# Reshaping a minibinder for a Vagococcus metallo-endopeptidase

Our target is an ImmA/IrrE family metallo-endopeptidase from Vagococcus.

Target sequence: MNKLESIYNRTKTFNPFLIAEHEGIEYKYVEASLEFEGQTSNVLGKPLIILNSSLIDSPKKFVVMAHEVCHVLLHNGLISYYTLGSLQQSKMEYEANKFTSILLINFFVEHTGDMPDSFQAIKSAFMLEDDYEKFYFDWRDYYSLIFKIQYMKN

Starting binder sequence: MKEKLKKLTDKLIKRFTDFVKNEEDLEDAVKEQRKEIKKIPNPKIKKLLFKILEIAVKFIKKQKEKKKK

Predicted starting complex, target first:
């Protein structure tokens, strides 16, 4: 949570594309007929995110971009990822999915002005997989307290 | 099927990227990466990885041009 708060303090947004631009993270679209969505690469120590161009007109691009931005900001751009065992790689993907969920709920509030009233609301907004439901319940209890405090001060 | 292909694609892309960053001679690194990509039997993955290699090479060249100024 401190990392997401720090990112917001620097960028003033929860939009993952604007976060990437503020952080100097370059991203490019590539045309692919595969079920490829997005990938973070480290090219000579510089992060590069590659997204499937099929996502350009889909709200799913925000899920994919948030997940890849997590790998840049929290996982050092995956520099050591391929040398790790499958258990450690799975832990990093779990962390990225958790971060993605928290970021997108805050992005939902930023865009709409209201908390989502259910997991279905956020799932529909971003085309989330059902696997994300467990992170929604954890976040809602935690971040609803933080956002209630922020709303009450305004 | 979709999940297995996605995982294979992700793994190959990550290995490819790390290999490129470890070579000082860009042309030699690109040549070696093209050899590795040619070994991949799935033509859709092969085509995608060639496209990603091209994007990475252009990105590297732009970074080197910025340092020369």

Every structure and outcome here is computed, with nothing measured at the bench.

## 1. Phe59Tyr

We begin with Phe59Tyr, and the prediction, in summary, is a setback against the baseline, our best design so far, which for now is the starting binder. Phe59, on binder helix 3, rests against the target's Glu26, Val43, Lys46 and Leu48. With tyrosine, the binder cannot be placed reliably, perhaps because the added hydroxyl suits this partly greasy patch poorly.

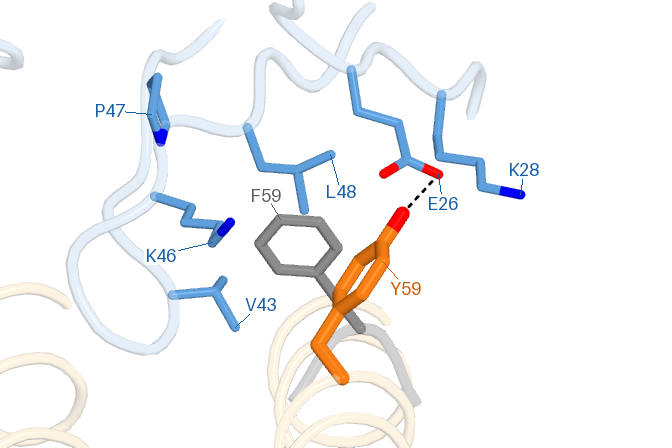
Phe59Tyr near target Glu26, Val43, Lys46 and Leu48, with the old side chain gray, the new one orange and target residues blue. The close-ups each come from a single predicted structure, whose polar contacts are dashed; the description keeps to bonds found in a majority of the models.

## 2. Ile13Val/Arg15Ser

Next we assess Ile13Val/Arg15Ser, whose predicted binding is weaker than the baseline's. On binder helix 1, Ile13 grazes the target's Gln39 and Ser41, while Arg15 has no steady partner. The candidate's position is uncertain. Both replacements are poorer helix formers, which might matter, but we cannot separate them.

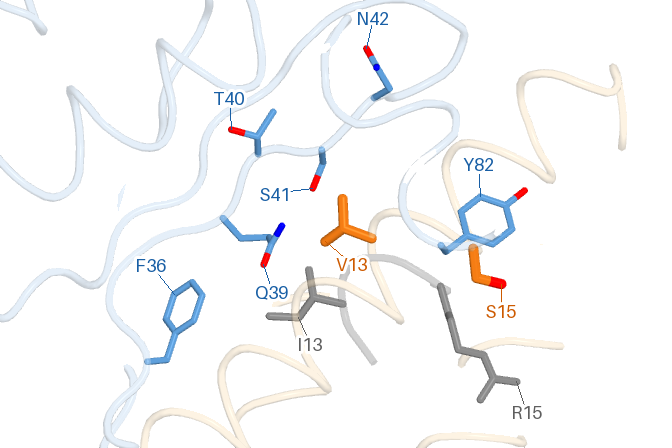
Ile13Val/Arg15Ser laid onto the baseline pose, near target Gln39 and Ser41.

## 3. Thr17Val/Asp18Ser

From what the model says, Thr17Val/Asp18Ser likely diminishes binding. In binder helix 1, Thr17 meets the target's Val43, and Asp18 makes no lasting contact. You might think valine a natural partner for another valine, yet no dependable complex emerges, and either swap could be responsible.

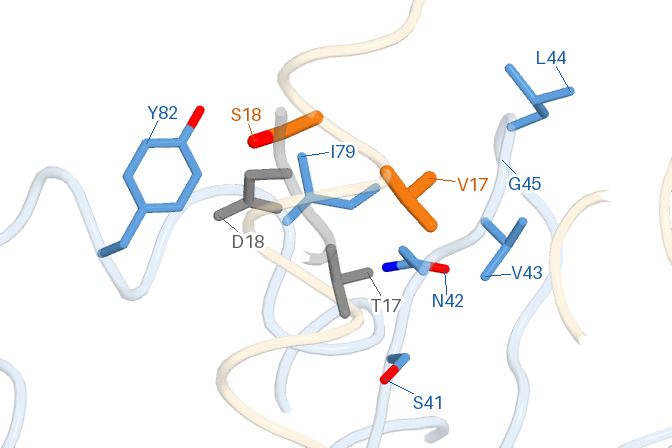
Thr17Val/Asp18Ser overlaid on the baseline pose, near target Ser41, Val43 and Leu44.

## 4. Val20Leu

Val20Leu is expected to weaken binding. Val20, late in binder helix 1, just brushes the target's Leu44. A longer side chain could in principle close that gap, but the prediction does not settle on an arrangement. Perhaps leucine crowds its neighbours within the binder.

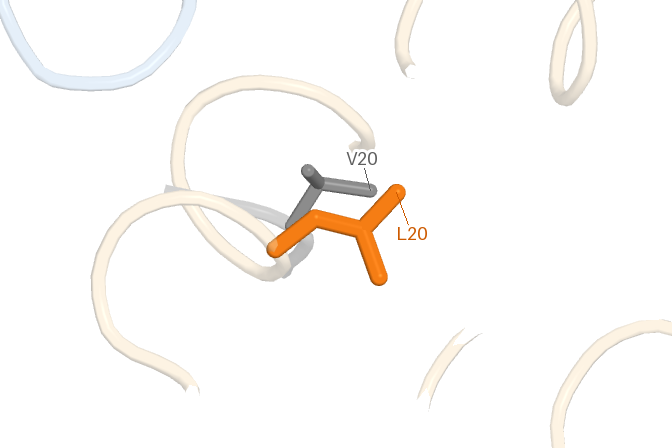
Val20Leu laid onto the baseline pose, with no target residue near enough to draw.

## 5. Arg15Val

Arg15Val behaves as a compromised binder in the model. The binder's Arg15 has no steady hold on the target, so contacts do not explain why docking becomes uncertain. Possibly helix 1 prefers arginine to valine, which branches close to the backbone.

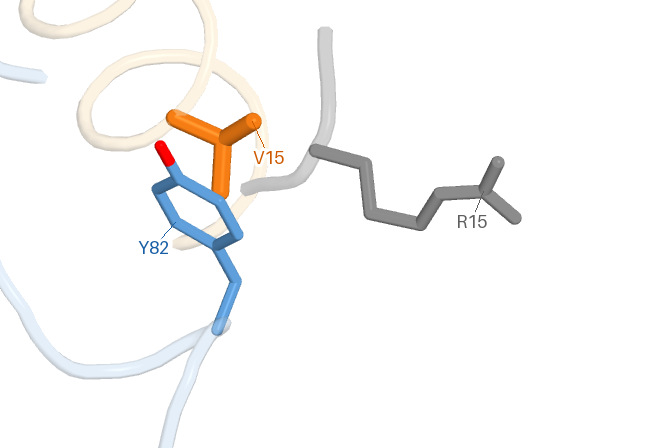
Arg15Val overlaid on the baseline pose, with target Tyr82.

## 6. Lys2Arg/Asp18Ile

Incorporating Lys2Arg/Asp18Ile is predicted to reduce affinity. On binder helix 1, Lys2 lightly touches the target's Glu35, and Asp18 has no regular partner. Arginine keeps the positive charge, whereas isoleucine replaces a charge with hydrocarbon. Without a trustworthy complex, we cannot say which matters.

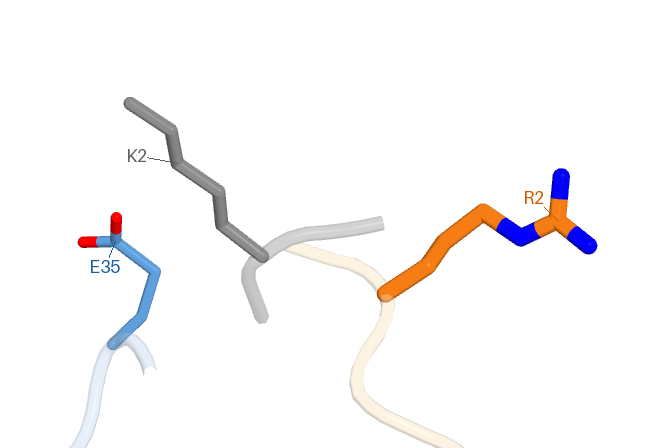
Lys2Arg laid onto the baseline pose, beside target Glu35.

## 7. Asp10Glu/Asp18Val

For Asp10Glu/Asp18Val, the computed summary is a setback. Asp10, on binder helix 1, only skims the target's Gln39, and the candidate has no clear placement. Every swap of the binder's Asp18 has now lost, but always in company, so we cannot call that aspartate essential.

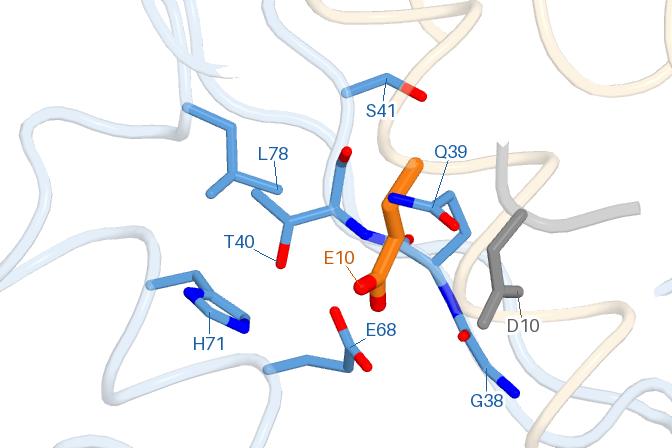
Asp10Glu overlaid on the baseline pose, near target Gln39, Thr40 and Ser41.

## 8. Lys21Met/Asn22Trp/Ile60Tyr

Here the candidate is Lys21Met/Asn22Trp/Ile60Tyr, and its modelled binding is weaker than the baseline's. In the binder, Lys21 grazes target Leu44, Asn22 lacks a steady contact, and Ile60 sits against target Val43 and Leu44. The docking becomes unreliable. Tyrosine may be too bulky or polar for that aliphatic pair, though the helix 1 swaps could contribute.

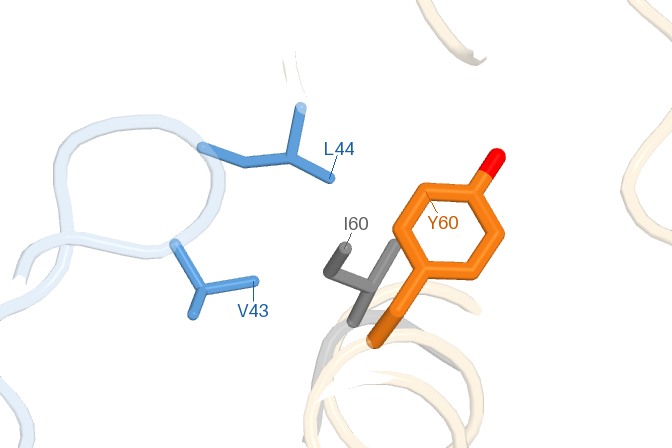
Ile60Tyr beside target Val43 and Leu44.

## 9. Lys14His/Leu48Ala/Ile52Met

The model suggests that Lys14His/Leu48Ala/Ile52Met likely diminishes binding. The binder's Lys14 has no stable partner, but on helix 3, Leu48 covers the target's Val30, Ala32, Leu34 and Phe36, and Ile52 meets target Ile50. No convincing complex results. Alanine plausibly leaves the hydrophobic patch unfilled, although that swap is not tested alone.

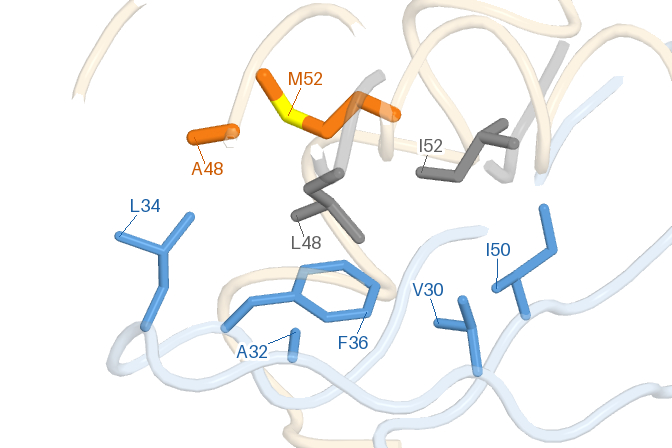
Leu48Ala/Ile52Met laid onto the baseline pose, with target Val30, Leu34, Phe36 and Ile50.

## 10. Gln63Leu

Gln63Leu is expected to improve binding. Near the end of binder helix 3, glutamine hardly reaches the target's Glu26 and Lys46, whereas leucine settles against Lys46. Why would a greasy residue suit a lysine? Lysine carries its charge on a long hydrocarbon stem, which probably gives leucine a surface to lean on. This candidate becomes the baseline.

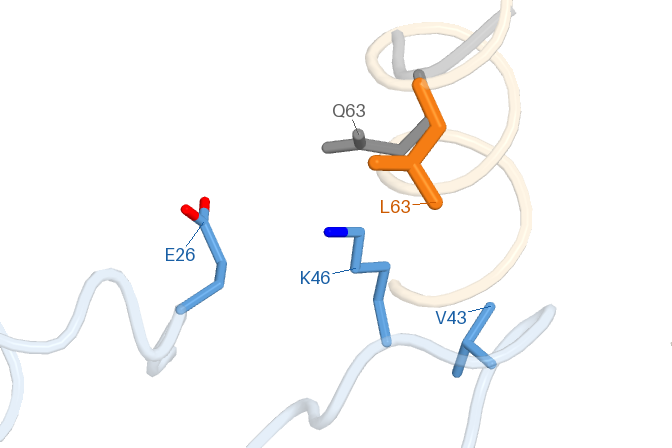
Gln63Leu with target Glu26, Val43 and Lys46.

## 11. Leu5Ala/Lys7Glu/Lys62Pro

In the prediction, Leu5Ala/Lys7Glu/Lys62Pro behaves as a severely compromised binder. The binder's Leu5 lies against target Leu34 and Phe36, its Lys7 skims target Tyr82 and Gln89, and its Lys62 forms a salt bridge with target Glu26. We get no reliable placement and several suspects: alanine removes bulk, glutamate reverses a charge, and proline both gives up the bridge and may distort helix 3.

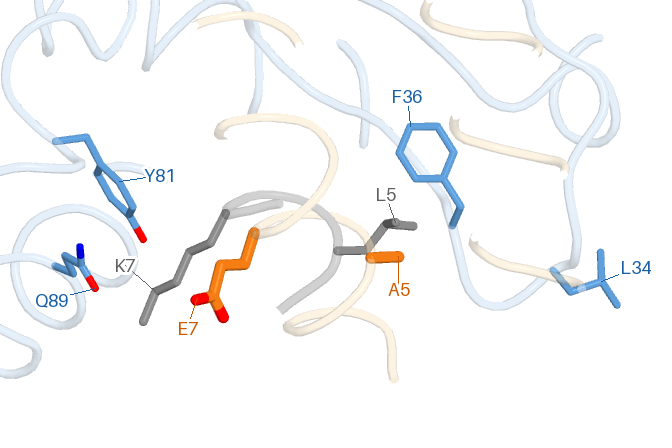
Leu5Ala/Lys7Glu with target Leu34, Phe36, Tyr81 and Gln89.

## 12. Lys6Asp/Ala56Ser

Incorporating Lys6Asp/Ala56Ser sharply reduces predicted affinity. The binder's Lys6 lies along target Gln39, while its Ala56 has no consistent contact. The new arrangement is uncertain. Aspartate is shorter than lysine and opposite in charge, serine adds polarity to helix 3, and either might do the damage.

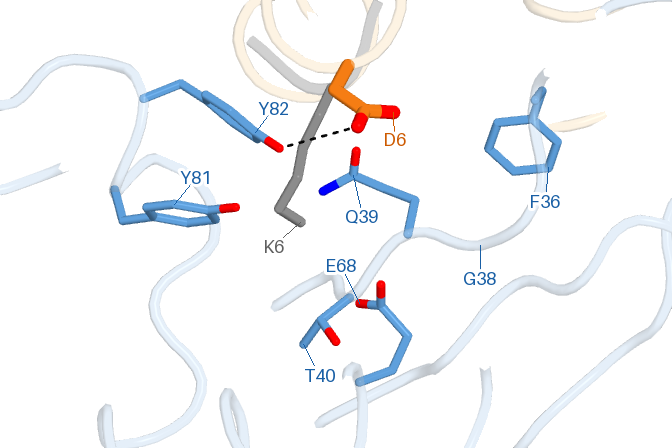
Lys6Asp near target Phe36, Gln39 and Glu68.

## 13. Lys14Leu/Lys44Phe

Our summary for Lys14Leu/Lys44Phe is a large predicted setback. Lys44, on binder helix 3, leans on the target's Leu34, while the binder's Lys14 has no steady partner. Phenylalanine beside leucine sounds reasonable, yet the model finds no secure fit. Simply adding hydrophobic residues is evidently not enough.

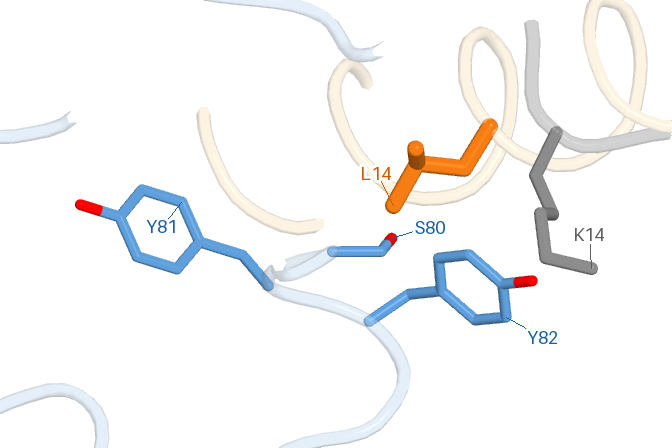
Lys14Leu overlaid on the baseline pose, near target Ser80, Tyr81 and Tyr82.

## 14. Phe59Tyr/Ile60Val/Leu63Gly

Now we assess Phe59Tyr/Ile60Val/Leu63Gly, and its computed binding is far weaker than the baseline's. Together these helix 3 positions cover the target's Glu26, Val43, Leu44, Lys46 and Leu48, and afterwards the complex is poorly defined. Tyrosine has already lost on its own. Valine and glycine probably thin the packing too, and glycine may loosen the helix.

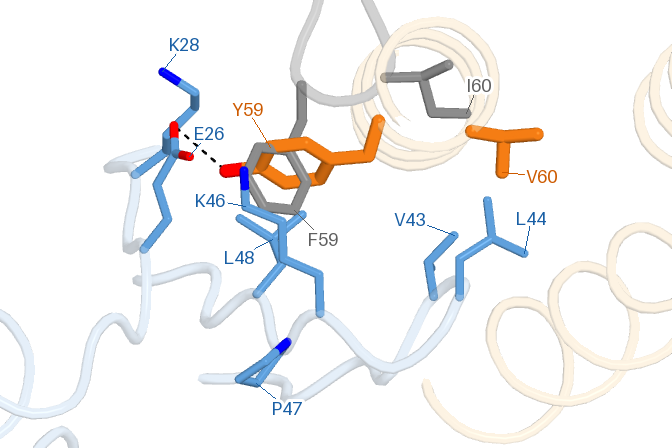
Phe59Tyr/Ile60Val with target Glu26, Val43, Leu44, Lys46 and Leu48.

## 15. Thr9Val/Ala56Val

Going by the model, Thr9Val/Ala56Val likely enhances binding a great deal. On binder helix 1, Val9 keeps threonine's contact with target Gln39, with a methyl in place of the hydroxyl. On helix 3, Val56 reaches target Val43, where alanine had no steady contact. The binder's Lys6 also gains a backbone hydrogen bond to target Gln39. A snugger fit seems likely, though neither swap can claim it alone. Both enter the baseline.

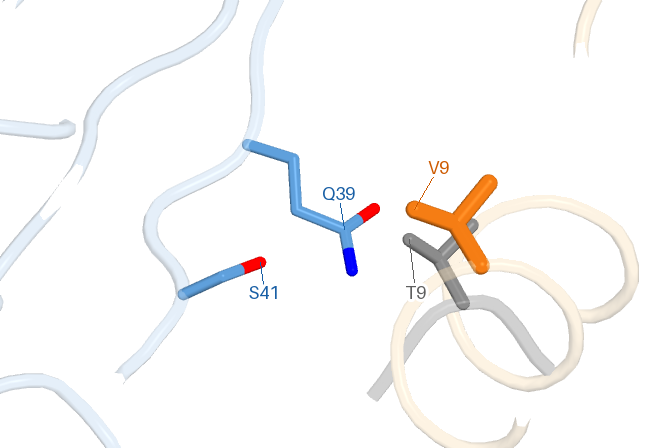
Thr9Val beside target Gln39 and Ser41.

## 16. Lys6Asp/Leu48Gln/Lys51Arg

Lys6Asp/Leu48Gln/Lys51Arg is expected to weaken binding greatly. The binder's Asp6 keeps the backbone hydrogen bond to target Gln39 but loses the packing. Its Gln48 abandons target Val30, Leu34 and Phe36 for Ala32 and Ser33. Its Arg51 retains the hydrogen bond and salt bridge to target Glu31, now resting there instead of on Val30.

Elsewhere, binder Leu5 and Lys44 release target Leu34, and binder Ile52 releases target Ile50. Notice that the polar links survive, which points to lost packing as the likely cost.

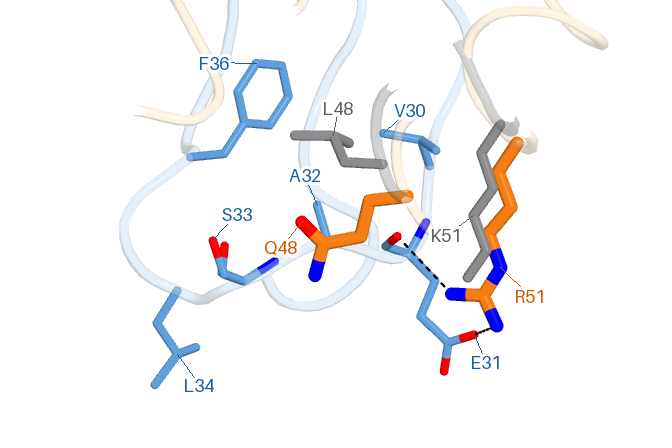
Leu48Gln/Lys51Arg with target Val30, Glu31, Ala32, Ser33, Leu34 and Phe36.

## 17. Lys2Arg/Phe59Tyr/Ile60Gln

Lys2Arg/Phe59Tyr/Ile60Gln behaves as a much poorer binder when modelled. The binder's Lys2 merely brushes target Glu35 and Glu37, but its Phe59 and Ile60 cover the patch around target Val43. The candidate cannot be docked with confidence, and again we may suspect polar groups on a largely nonpolar surface.

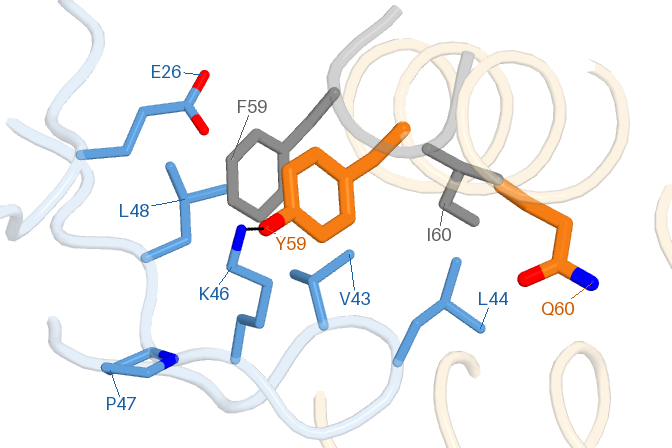
Phe59Tyr/Ile60Gln with target Val43, Leu44, Lys46 and Leu48.

## 18. Leu5Ile/Lys51Gly/Ile52Val

Incorporating Leu5Ile/Lys51Gly/Ile52Val is predicted to boost affinity. The binder's Ile5 still meets target Leu34 and Phe36, and its Val52 still meets target Ile50. Gly51 gives up lysine's hydrogen bond and salt bridge to target Glu31 and scarcely reaches target Val30. However, the binder's Lys47 now bridges to Glu31, which may compensate. The contacts do not fully explain the gain, and all three swaps join the baseline.

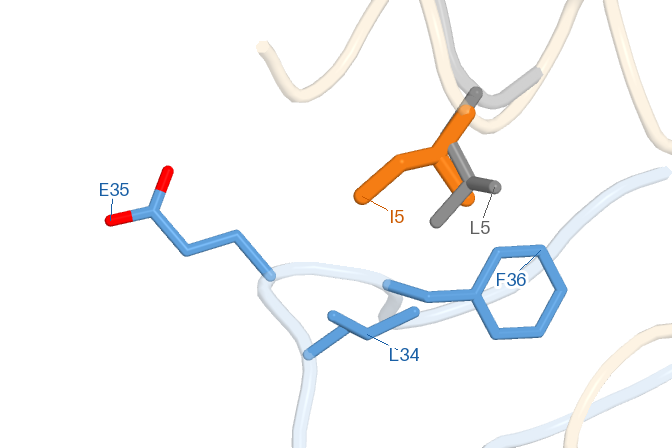
Leu5Ile with target Leu34, Glu35 and Phe36.

## 19. Asp25Asn/Lys44Ala/Ile45Leu

The computed summary for Asp25Asn/Lys44Ala/Ile45Leu is a neutral change. Binder position 25, in a loop, has no steady target contact either way. On helix 3, Ala44 still touches target Leu34 and Leu45 engages it more fully, while the binder's Lys7 loses contact with target Tyr82. These shifts may cancel, and we keep the baseline.

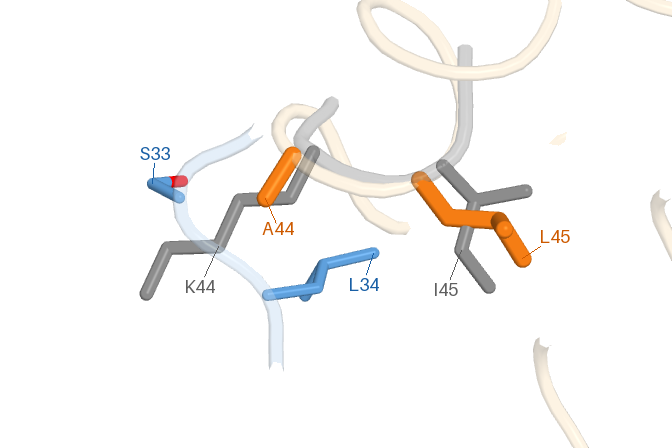
Lys44Ala/Ile45Leu beside target Ser33 and Leu34.

## What this target wants

The best design is candidate 18, predicted to bind far better than the start. It carries Leu5Ile/Thr9Val/Lys51Gly/Ile52Val/Ala56Val/Gln63Leu.

Final sequence: MKEKIKKLVDKLIKRFTDFVKNEEDLEDAVKEQRKEIKKIPNPKIKKLLFGVLEIVVKFIKKLKEKKKK

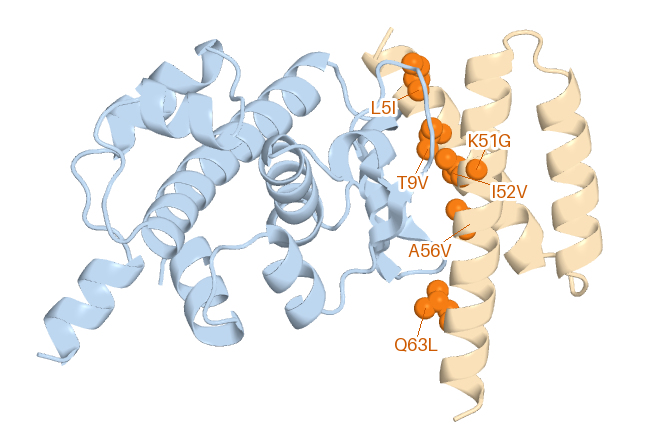
The final complex, with the target pale blue, the binder pale orange and side chains that differ from the start as orange spheres.

The predictions favor a hydrophobic face shared by binder helices 1 and 3. At one end, binder Ile5 and Leu48 cover target Leu34 and Phe36. In the middle, binder Val52 meets target Ile50, and binder Ile55 meets target Lys28 and Val30. At the other end, binder Thr17, Val56, Phe59 and Ile60 gather around target Val43, while binder Leu63 rests on target Lys46. Most of these positions suit aliphatic side chains, with phenylalanine preferred to tyrosine at 59.

Around that face, the favored design holds target Gln39 with binder Lys6 and Val9, and pairs binder Lys47 and Lys62 with target Glu31 and Glu26, respectively.

What should we avoid? The clearest predicted losses come from the single swaps Phe59Tyr, Val20Leu and Arg15Val. Combined swaps argue more tentatively against a small or polar residue at binder position 48, a polar one at 60, aspartate at 6 and proline at 62. The predictions reward modest, well-fitted nonpolar changes that preserve the main hydrophobic contacts.